# Designing a minibinder against the ethanolamine ammonia-lyase small subunit

The target is the small subunit of ethanolamine ammonia-lyase from Bacteroidota, or possibly one domain of it. The binder is a helical protein of 75 residues.

Target sequence: MNKMPDELSHHTPPPDDPWAGLRAYTAARIALGRTGSSVPLREALAFRLAHAHARDAVYSTLDLPRLTAGLTAGLTALALSVQPVRSRAETREQYLQRPDYGRQLAQESRQLLQDTPAPEATDVALILADGLSATAVNEHALPLLHELLPKLRQAGFRLAPVVLAEQARVALSDEIGELLGARLALMLIGERPGLSAPHSLGVYLTYAPRPGRTDEARNCVSNIRPEGLPYAAAADKLFYLMQESLRRQLSGVALKDEMGLLGEL

Starting binder: SAKEELEEAIERLKEAYEEYKETGDKEKFKEARDEFLDAFAEYLENGDDDIDEEIFSKYFSSEEIPDVPFLIMIL

Predicted starting complex, target first:
Amino acid sequence: MNKMPDELSHHTPPPDDPWAGLRAYTAARIALGRTGSSVPLREALAFRLAHAHARDAVYSTLDLPRLTAGLTAGLTALALSVQPVRSRAETREQYLQRPDYGRQLAQESRQLLQDTPAPEATDVALILADGLSATAVNEHALPLLHELLPKLRQAGFRLAPVVLAEQARVALSDEIGELLGARLALMLIGERPGLSAPHSLGVYLTYAPRPGRTDEARNCVSNIRPEGLPYAAAADKLFYLMQESLRRQLSGVALKDEMGLLGEL
Amino acid sequence: SAKEELEEAIERLKEAYEEYKETGDKEKFKEARDEFLDAFAEYLENGDDDIDEEIFSKYFSSEEIPDVPFLIMIL
């Protein structure tokens, strides 16, 4: 069953504009710390709390034991294993400083994936990556997969071992997907936390992943959280995109354009 | 003018951002951030309602535009 693109446009409002958040931050920071000006105390404290929560999310870490246990329990019928990897970024500070390092596998992780037997006919490399909010992955990845994995199983998708990637940017999925021999890379990744919204999960889909892919080659389903795009709706969108991507053998702008011809966005 | 001062602060912020990416020097970036925030606050106080990404797109690429405000707030 194919969903029309206009059904994809009924998700929740887009994420916060970072420049609007910056306006609020500018006013509050000047009022609180640098010059004598007055801001109601309640509003100043709420801003500080929101800012601390955003920083906590950025510096959080993947709960590898909990994610592994949950994936193993849910993947038993699919006969899958879980493989931790790391990017070239050795610390969270380096991850923020050097985005290019977060796009490259650490040598030791690259070797591990090269040494892993890849099934000849792998449809999907499923990757859970911290991104800018490991907290979002720890909270939302398993509930989303609870909705998505049964759809993939019923459709006969063959999955590579699930990868848990630390210090990862979206483009890391290109190298991982290529090494696993997958037709699609599907990366569940923590989105940039905002001051006004709680952390959320994003999912990026890339057909024929390989180093050198850019964001034009990817489709994204974003703002995944119960009060944003709920898990069941996100799973429906993802499943539809995955099927269309495989059928048309493309992803990104080209896929969006073909789907856009079926309706308004 | 406040717009000219803002653009100068954005240019220095871009320079400090590039140095931060190369060296990891957060302190120079924070200094440029503070100067930018002062100029940005003054610009906002002049009642200009047409703040948009166009001012920043002169100095930052489309890939950088969402990242820099985030780093300003987080670092």

The site includes a helical stretch of the target bearing Trp19, Leu22 and Tyr25, a helix bearing His51, Arg55 and Val58, the region around Gln97, and loops that present Leu132, Arg169 and Arg192. All structures here are models, and the effects on binding are computed estimates that no experiment has tested.

Each mutant is made from, and compared with, the best design so far, called the working design. Edited residues belong to the binder, and the partners they touch belong to the target.

Mutant 1. Leu75Tyr changes the binder's last residue, which only grazes the target's Arg55 and Tyr59. Predicted affinity is essentially unchanged, and the edit is not kept. Tyrosine also brushes Glu93 and Leu96, and the binder's Pro66 gains a backbone hydrogen bond to the target's Arg192. The ring probably sits too loosely to contribute.

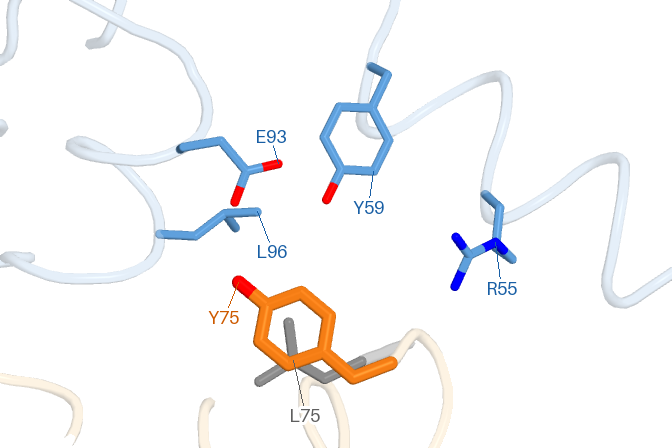
Leu75Tyr near Arg55, Tyr59, Glu93 and Leu96, with the old side chain gray, the new one orange and target residues blue. These views use one predicted model apiece and draw its polar contacts as dashes; the description keeps to bonds found in a majority of the models.

Mutant 2. Tyr20Arg replaces a helix 1 residue that lies against the target's Gln97 and hydrogen-bonds to its backbone, while Phe70Leu shrinks a helix 4 side chain touching Val58, Leu132, Arg192 and Pro193. The pair is expected to reduce affinity and is dropped. No reliable binding arrangement emerges, and either edit could be responsible.

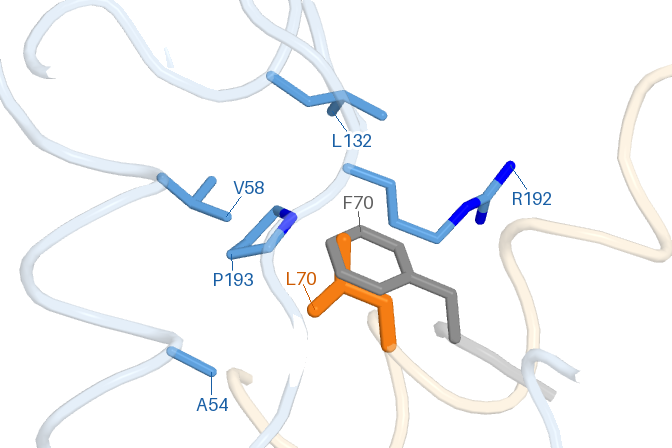
Phe70Leu among the target's Ala54, Val58, Leu132, Arg192 and Pro193.

Mutant 3. Asp67Phe and Pro69Ile both fall in helix 4, where the aspartate forms a salt bridge with the target's Arg192 and the proline touches Pro18, Trp19 and Leu22. The result is a predicted gain, and this mutant becomes the working design. Phe67 rests against Leu96, Pro99 and Arg169, while Ile69 keeps the proline's partners. The binder's Ile51 and Leu71 gain contacts with the target's Trp19 and Leu96, respectively, as its Ile72 and Met73 loosen from Leu22. Added nonpolar burial may explain the gain, but neither edit can be credited alone.

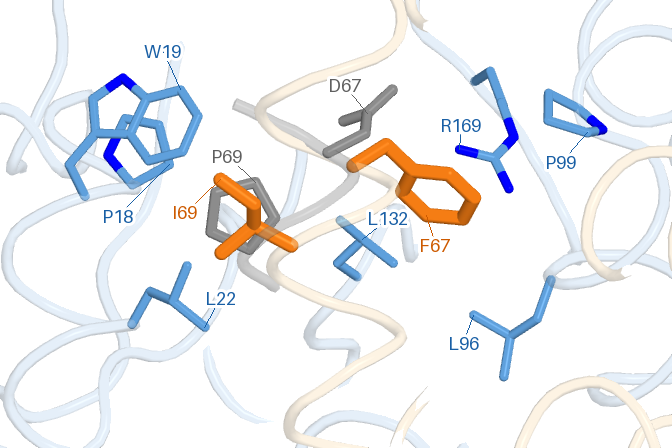
Asp67Phe and Pro69Ile with the target's Pro18, Trp19, Leu22, Leu96, Pro99 and Arg169.

Mutant 4. Glu22Thr alters a helix 1 residue at the fringe of the target's Gln97. Ile74Gln alters a helix 4 residue nestled against Ala54, Arg55 and Val58, with a backbone hydrogen bond to Arg55. A large predicted loss rules out the pair. The binder's placement becomes uncertain, plausibly because a polar amide suits the Ala54 and Val58 surface poorly, although that edit is not isolated.

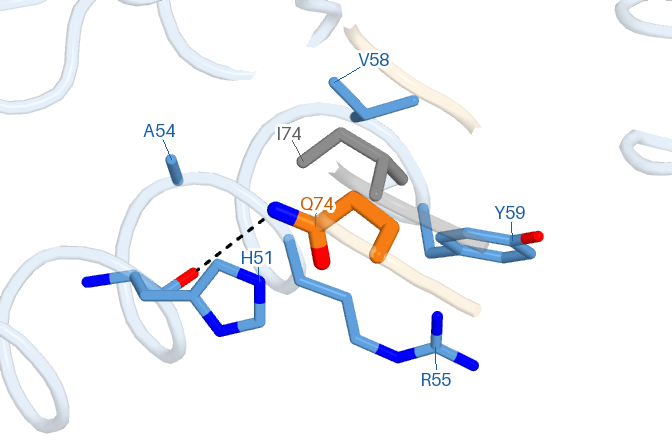
Ile74Gln beside the target's His51, Ala54, Arg55 and Val58.

Mutant 5. Leu37Ala shortens a helix 2 side chain that leans on the target's Tyr25 and Arg29. The predicted effect is negative, so leucine stays. Alanine makes only faint contact with Thr26, suggesting that this position needs enough reach to cover the target helix.

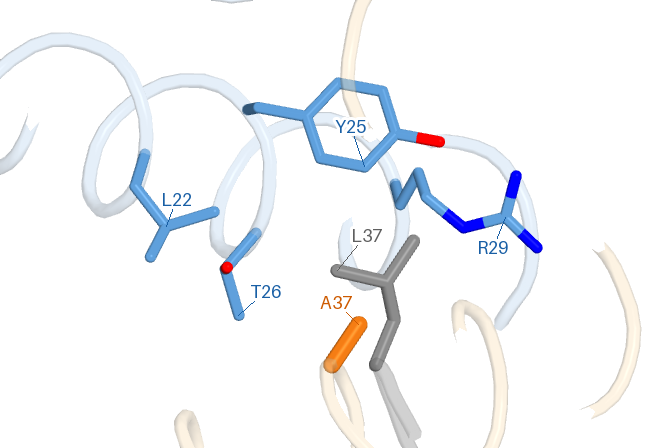
Leu37Ala facing the target's Leu22, Tyr25, Thr26 and Arg29.

Mutant 6. Phe40Trp enlarges a helix 2 ring seated on the target's Leu22, Arg23 and Thr26. It is expected to reduce affinity and is set aside. Tryptophan keeps the same partners, but the binder's Leu71 loses the target's Leu96. The extra bulk may shift the binder without finding new surface.

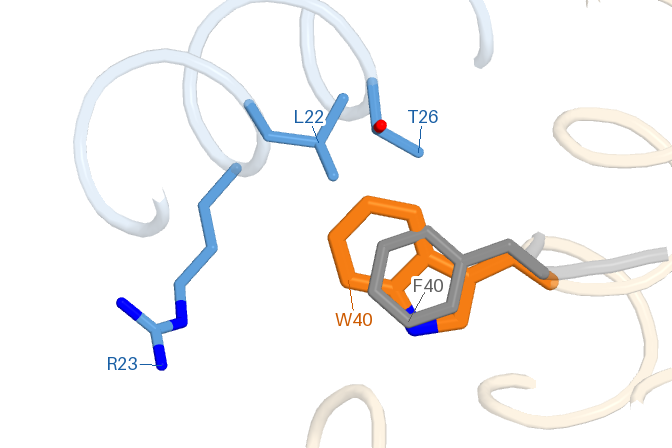
Phe40Trp against the target's Leu22, Arg23 and Thr26.

Mutant 7. Ile69Leu and Ile72Asp change helix 4, where Ile69 contacts the target's Pro18, Trp19 and Leu22, and Ile72 lightly touches Leu22 and Tyr25. The predicted effect is strongly negative, and neither edit is kept. The complex cannot be modeled with confidence. A carboxylate beside nonpolar groups could be costly, as could the altered branching at 69.

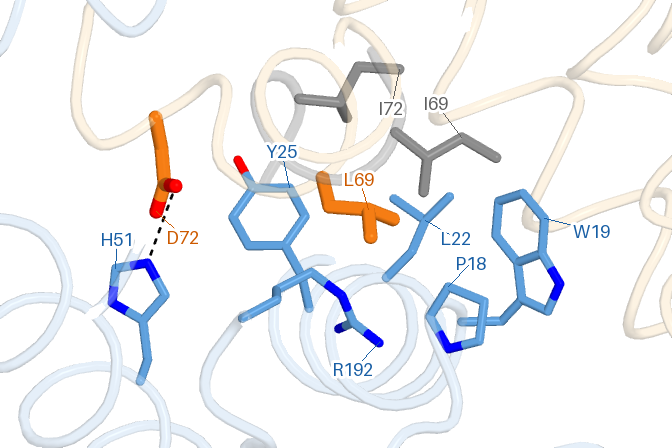
Ile69Leu and Ile72Asp near the target's Pro18, Trp19, Leu22 and Tyr25.

Mutant 8. Pro66Glu places an acid in helix 4, where proline touches the target's Pro18. Modeled affinity stays about level, and proline remains. Glutamate preserves the contact and adds a salt bridge to Arg192, whose benefit may be offset by the cost of stripping water from both charges.

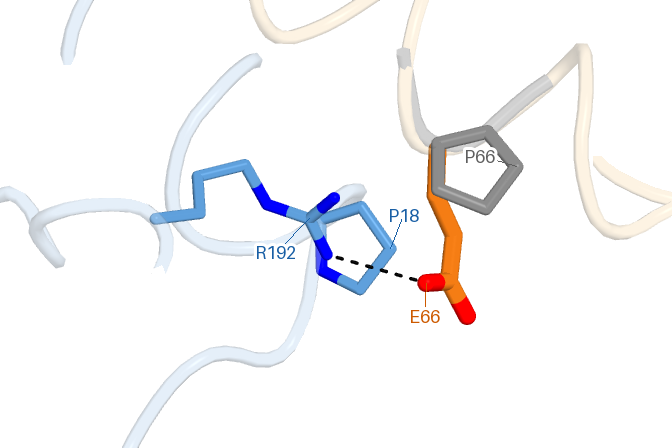
Pro66Glu with the target's Pro18 and Arg192.

Mutant 9. Leu37Trp enlarges the residue on the target's Tyr25 and Arg29, and Ile74Leu reshapes the one on Ala54, Arg55 and Val58. Together they are expected to reduce affinity sharply and are discarded. The model offers no dependable placement. Both substitutes are hydrophobic, so size or shape may be the difficulty at either site.

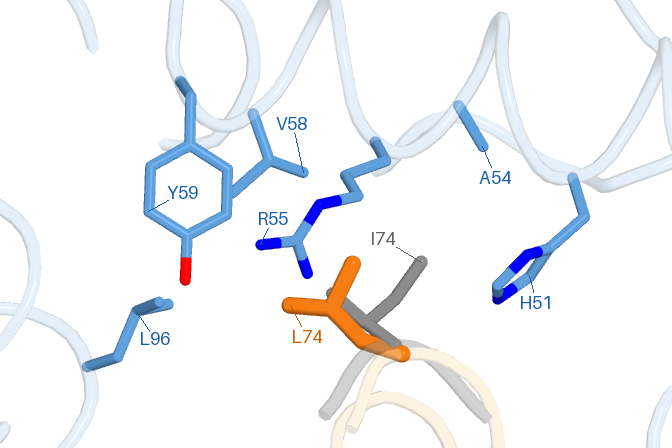
Ile74Leu beside the target's Ala54, Arg55, Val58 and Tyr59.

Mutant 10. Gly24Leu adds a side chain to a binder loop that skims the target's Gln97, while Phe70Asn removes the ring from Val58, Leu132, Arg192 and Pro193. The predicted loss is large, and the working design stands. With no trustworthy complex, the cause is unclear. The loop may need glycine's flexibility, or asparagine may be too polar for its surroundings.

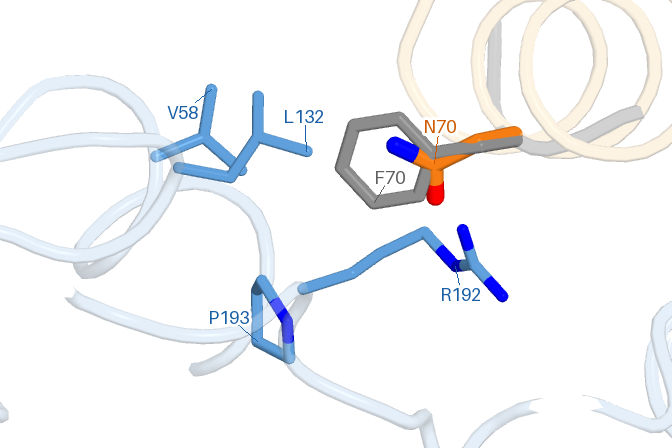
Phe70Asn, overlaid on the working design's pose, with the target's Val58, Leu132, Arg192 and Pro193.

Mutant 11. Lys26Ile and Leu37Lys change helix 2, where Lys26 pairs with the target's Glu93 and Leu37 covers Tyr25 and Arg29. Predicted affinity falls steeply, so both edits are abandoned. The binding arrangement is unresolved. Repulsion between the new lysine and the target's Arg29 is one possible cause, and the missing salt bridge is another.

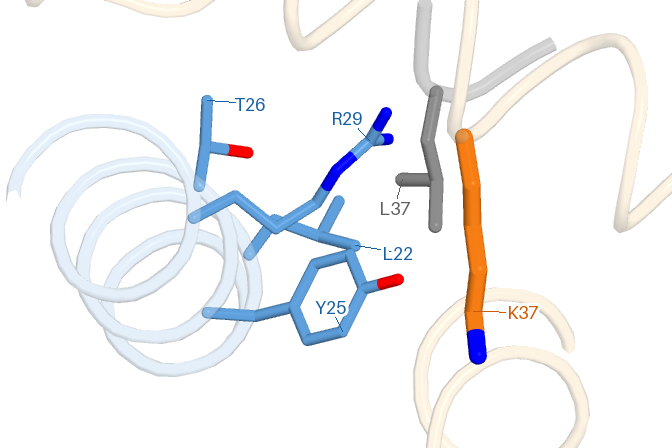
Leu37Lys facing the target's Tyr25, Thr26 and Arg29.

Mutant 12. Gly24Ser edits the loop near the target's Gln97, and Ile72Phe enlarges a residue in light contact with Leu22 and Tyr25. The pair brings a large predicted loss and is not kept. No convincing placement is found. A stiffer loop or crowding at 72 could be responsible, but the sparse original contacts explain little.

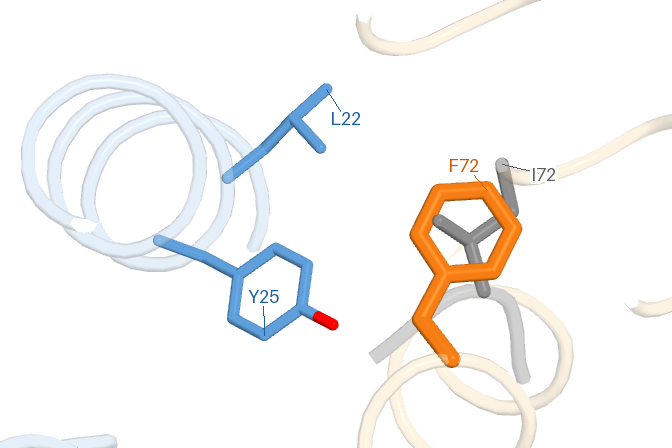
Ile72Phe near the target's Leu22 and Tyr25.

Mutant 13. Lys26Gln neutralizes the helix 2 residue that forms a salt bridge with the target's Glu93. The predicted effect is neutral, and lysine stays. Glutamine has no persistent partner, so the bridge appears dispensable. Its removal alone is therefore unlikely to explain mutant 11.

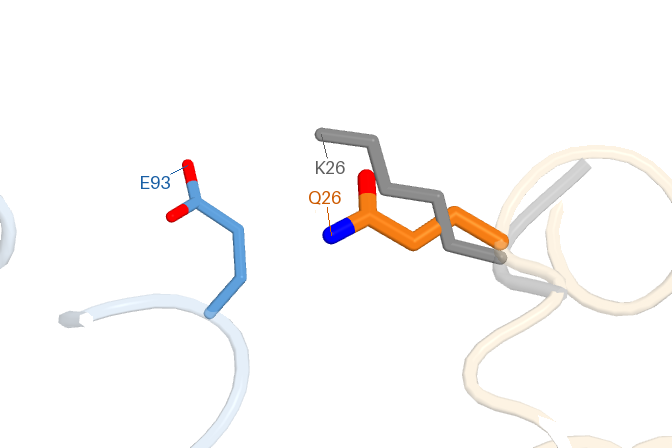
Lys26Gln opposite the target's Glu93.

Mutant 14. Phe70Thr puts a small, branched residue where the ring touches the target's Val58, Leu132, Arg192 and Pro193. This edit is expected to enhance affinity greatly, and the mutant becomes the working design. Threonine retains only Leu132, but the wider interface shifts. The binder's Lys21 reaches the target's Pro99, and its Glu63 forms a salt bridge with Arg103. In exchange, the binder's Asp38, Phe67 and Ile69 lose Arg29, Leu96 and Leu22, respectively, and its Arg33 approaches the like-charged Arg29.

Removing the ring may let the binder settle more favorably. Leucine and asparagine are also smaller, yet accompany predicted losses, so either threonine's particular shape matters or the companion edits in those mutants mask a benefit.

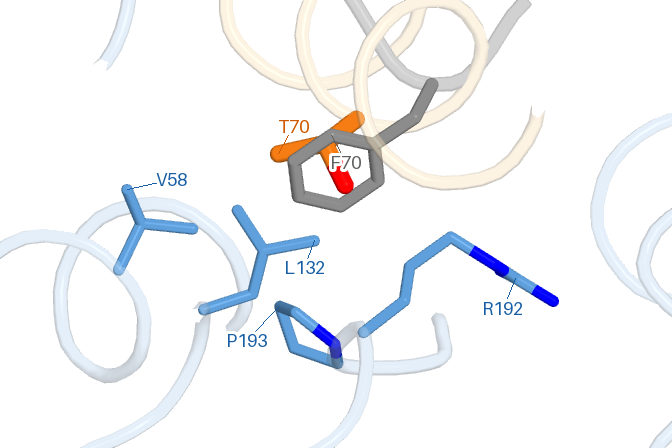
Phe70Thr among the target's Val58, Leu132, Arg192 and Pro193.

Mutant 15. Leu37His changes the helix 2 residue that now spans the target's Tyr25, Thr26 and Arg29. Little change in affinity is predicted, and leucine is retained. Histidine covers the same residues and hydrogen-bonds to Thr26, while the binder's Tyr20 loses its backbone bond to Gln97 and its Met73 leaves Tyr25. A medium-sized side chain seems sufficient here, even a polar one.

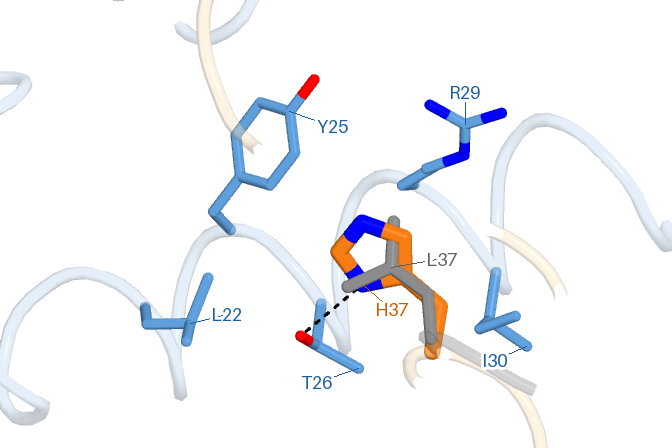
Leu37His against the target's Tyr25, Thr26 and Arg29.

Mutant 16. Glu53Tyr replaces a helix 3 acid that touches the target's Trp19 and lies near the like-charged Asp17. Phe67Asp removes a ring now resting on Tyr95, Leu132 and Arg169. The predicted effect is negligible, and the pair is not adopted. Tyr53 contacts Trp19 and hydrogen-bonds to Asp17, and Asp67 forms a salt bridge with Arg169. The binder's Thr70 and Met73 lose Leu132 and Tyr25, respectively, so new polar interactions may just balance lost packing.

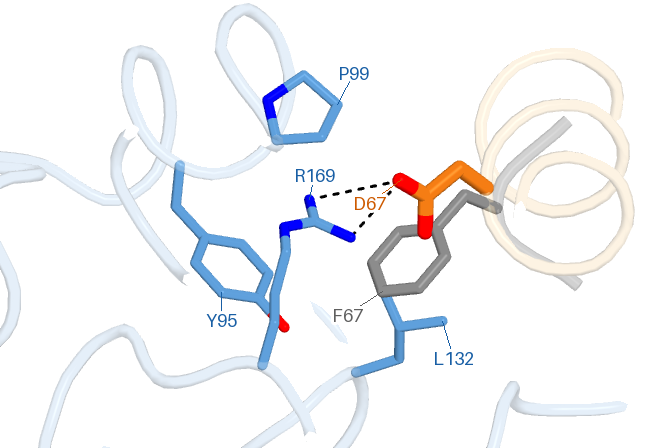
Phe67Asp with the target's Tyr95, Pro99, Leu132 and Arg169.

Mutant 17. Arg33Tyr removes a helix 2 charge close to the target's Arg29, and Ile69Ala trims a side chain now lying against Arg192. The pair is expected to reduce affinity substantially and is dropped. Tyr33 scarcely reaches Arg29, Ala69 touches Leu22 and Arg192, and the binder's Ile74 gains the target's Tyr59. These contacts do not explain the predicted loss, though alanine may fill its space poorly.

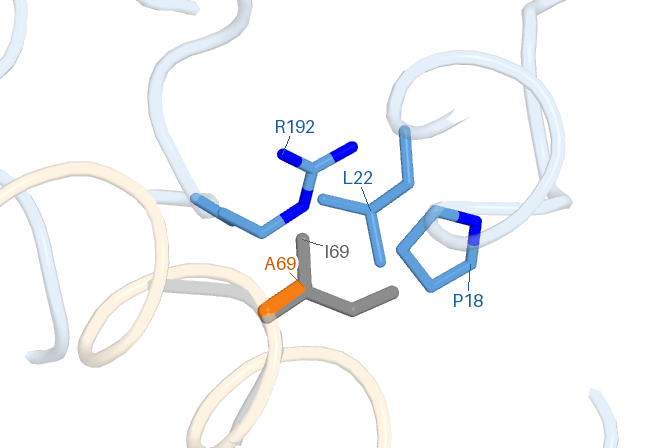
Ile69Ala near the target's Pro18, Leu22 and Arg192.

Mutant 18. Glu22Ile changes the residue at the edge of the target's Gln97, and Glu53Lys reverses the charge beside Asp17 and Trp19. Predicted affinity holds roughly steady, leaving the working design in place. Ile22 remains peripheral, and Lys53 touches Trp19 without pairing with Asp17. The original repulsion probably costs little.

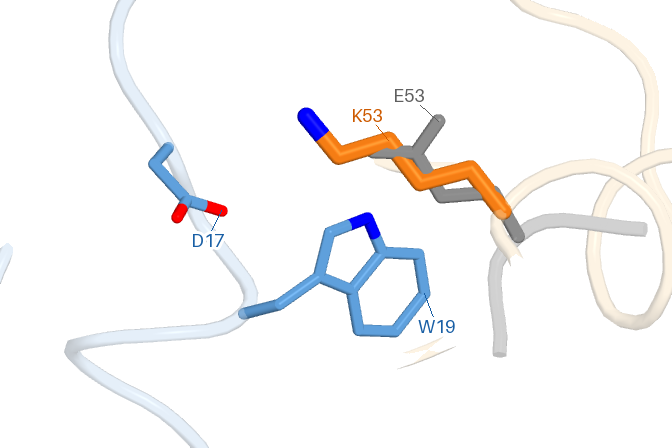
Glu53Lys beside the target's Asp17 and Trp19.

The best design overall is mutant 14, which carries Asp67Phe, Pro69Ile and Phe70Thr. Its interface is modeled with confidence, and it represents a large predicted gain over the start.

Final binder: SAKEELEEAIERLKEAYEEYKETGDKEKFKEARDEFLDAFAEYLENGDDDIDEEIFSKYFSSEEIPFVITLIMIL

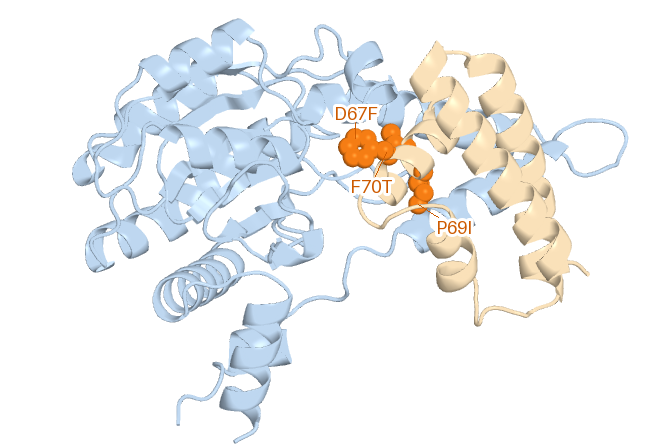
The final complex, with the target pale blue, the binder pale orange and side chains that differ from the start as orange spheres.

## What the predictions favor

On binder helix 2, the predictions favor a medium-sized residue at 37, leucine or histidine, over the target's Tyr25, Thr26 and Arg29. They prefer phenylalanine at 40, against Leu22, Arg23 and Thr26. Alanine at 37 and tryptophan at 40 are best avoided, as each alone gives a predicted loss. The binder's Tyr20 and Lys21 hold the target's Gln97 through backbone hydrogen bonds, and its Phe56 and Ile65 cover Trp19, although none of these is tested alone.

On helix 4, the clearest preference is for threonine over phenylalanine at 70, beside the target's Leu132. The binder's Phe67 and Ile69 are favored as a pair, though aspartate at 67 is tolerated alongside Tyr53. Its Ile72, Met73 and Ile74 supply nonpolar contacts and backbone hydrogen bonds along the target's Tyr25, His51 and Arg55. Every mutant that alters the binder's Gly24, Ile72 or Ile74 shows a large predicted loss, as do those with tryptophan or lysine at 37, but each carries a second edit, so these cautions are provisional.

Charge edits at binder positions 26, 53 and 66 bring no predicted gain. Overall, the models favor side chains that fit the site closely over added bulk or an extra salt bridge.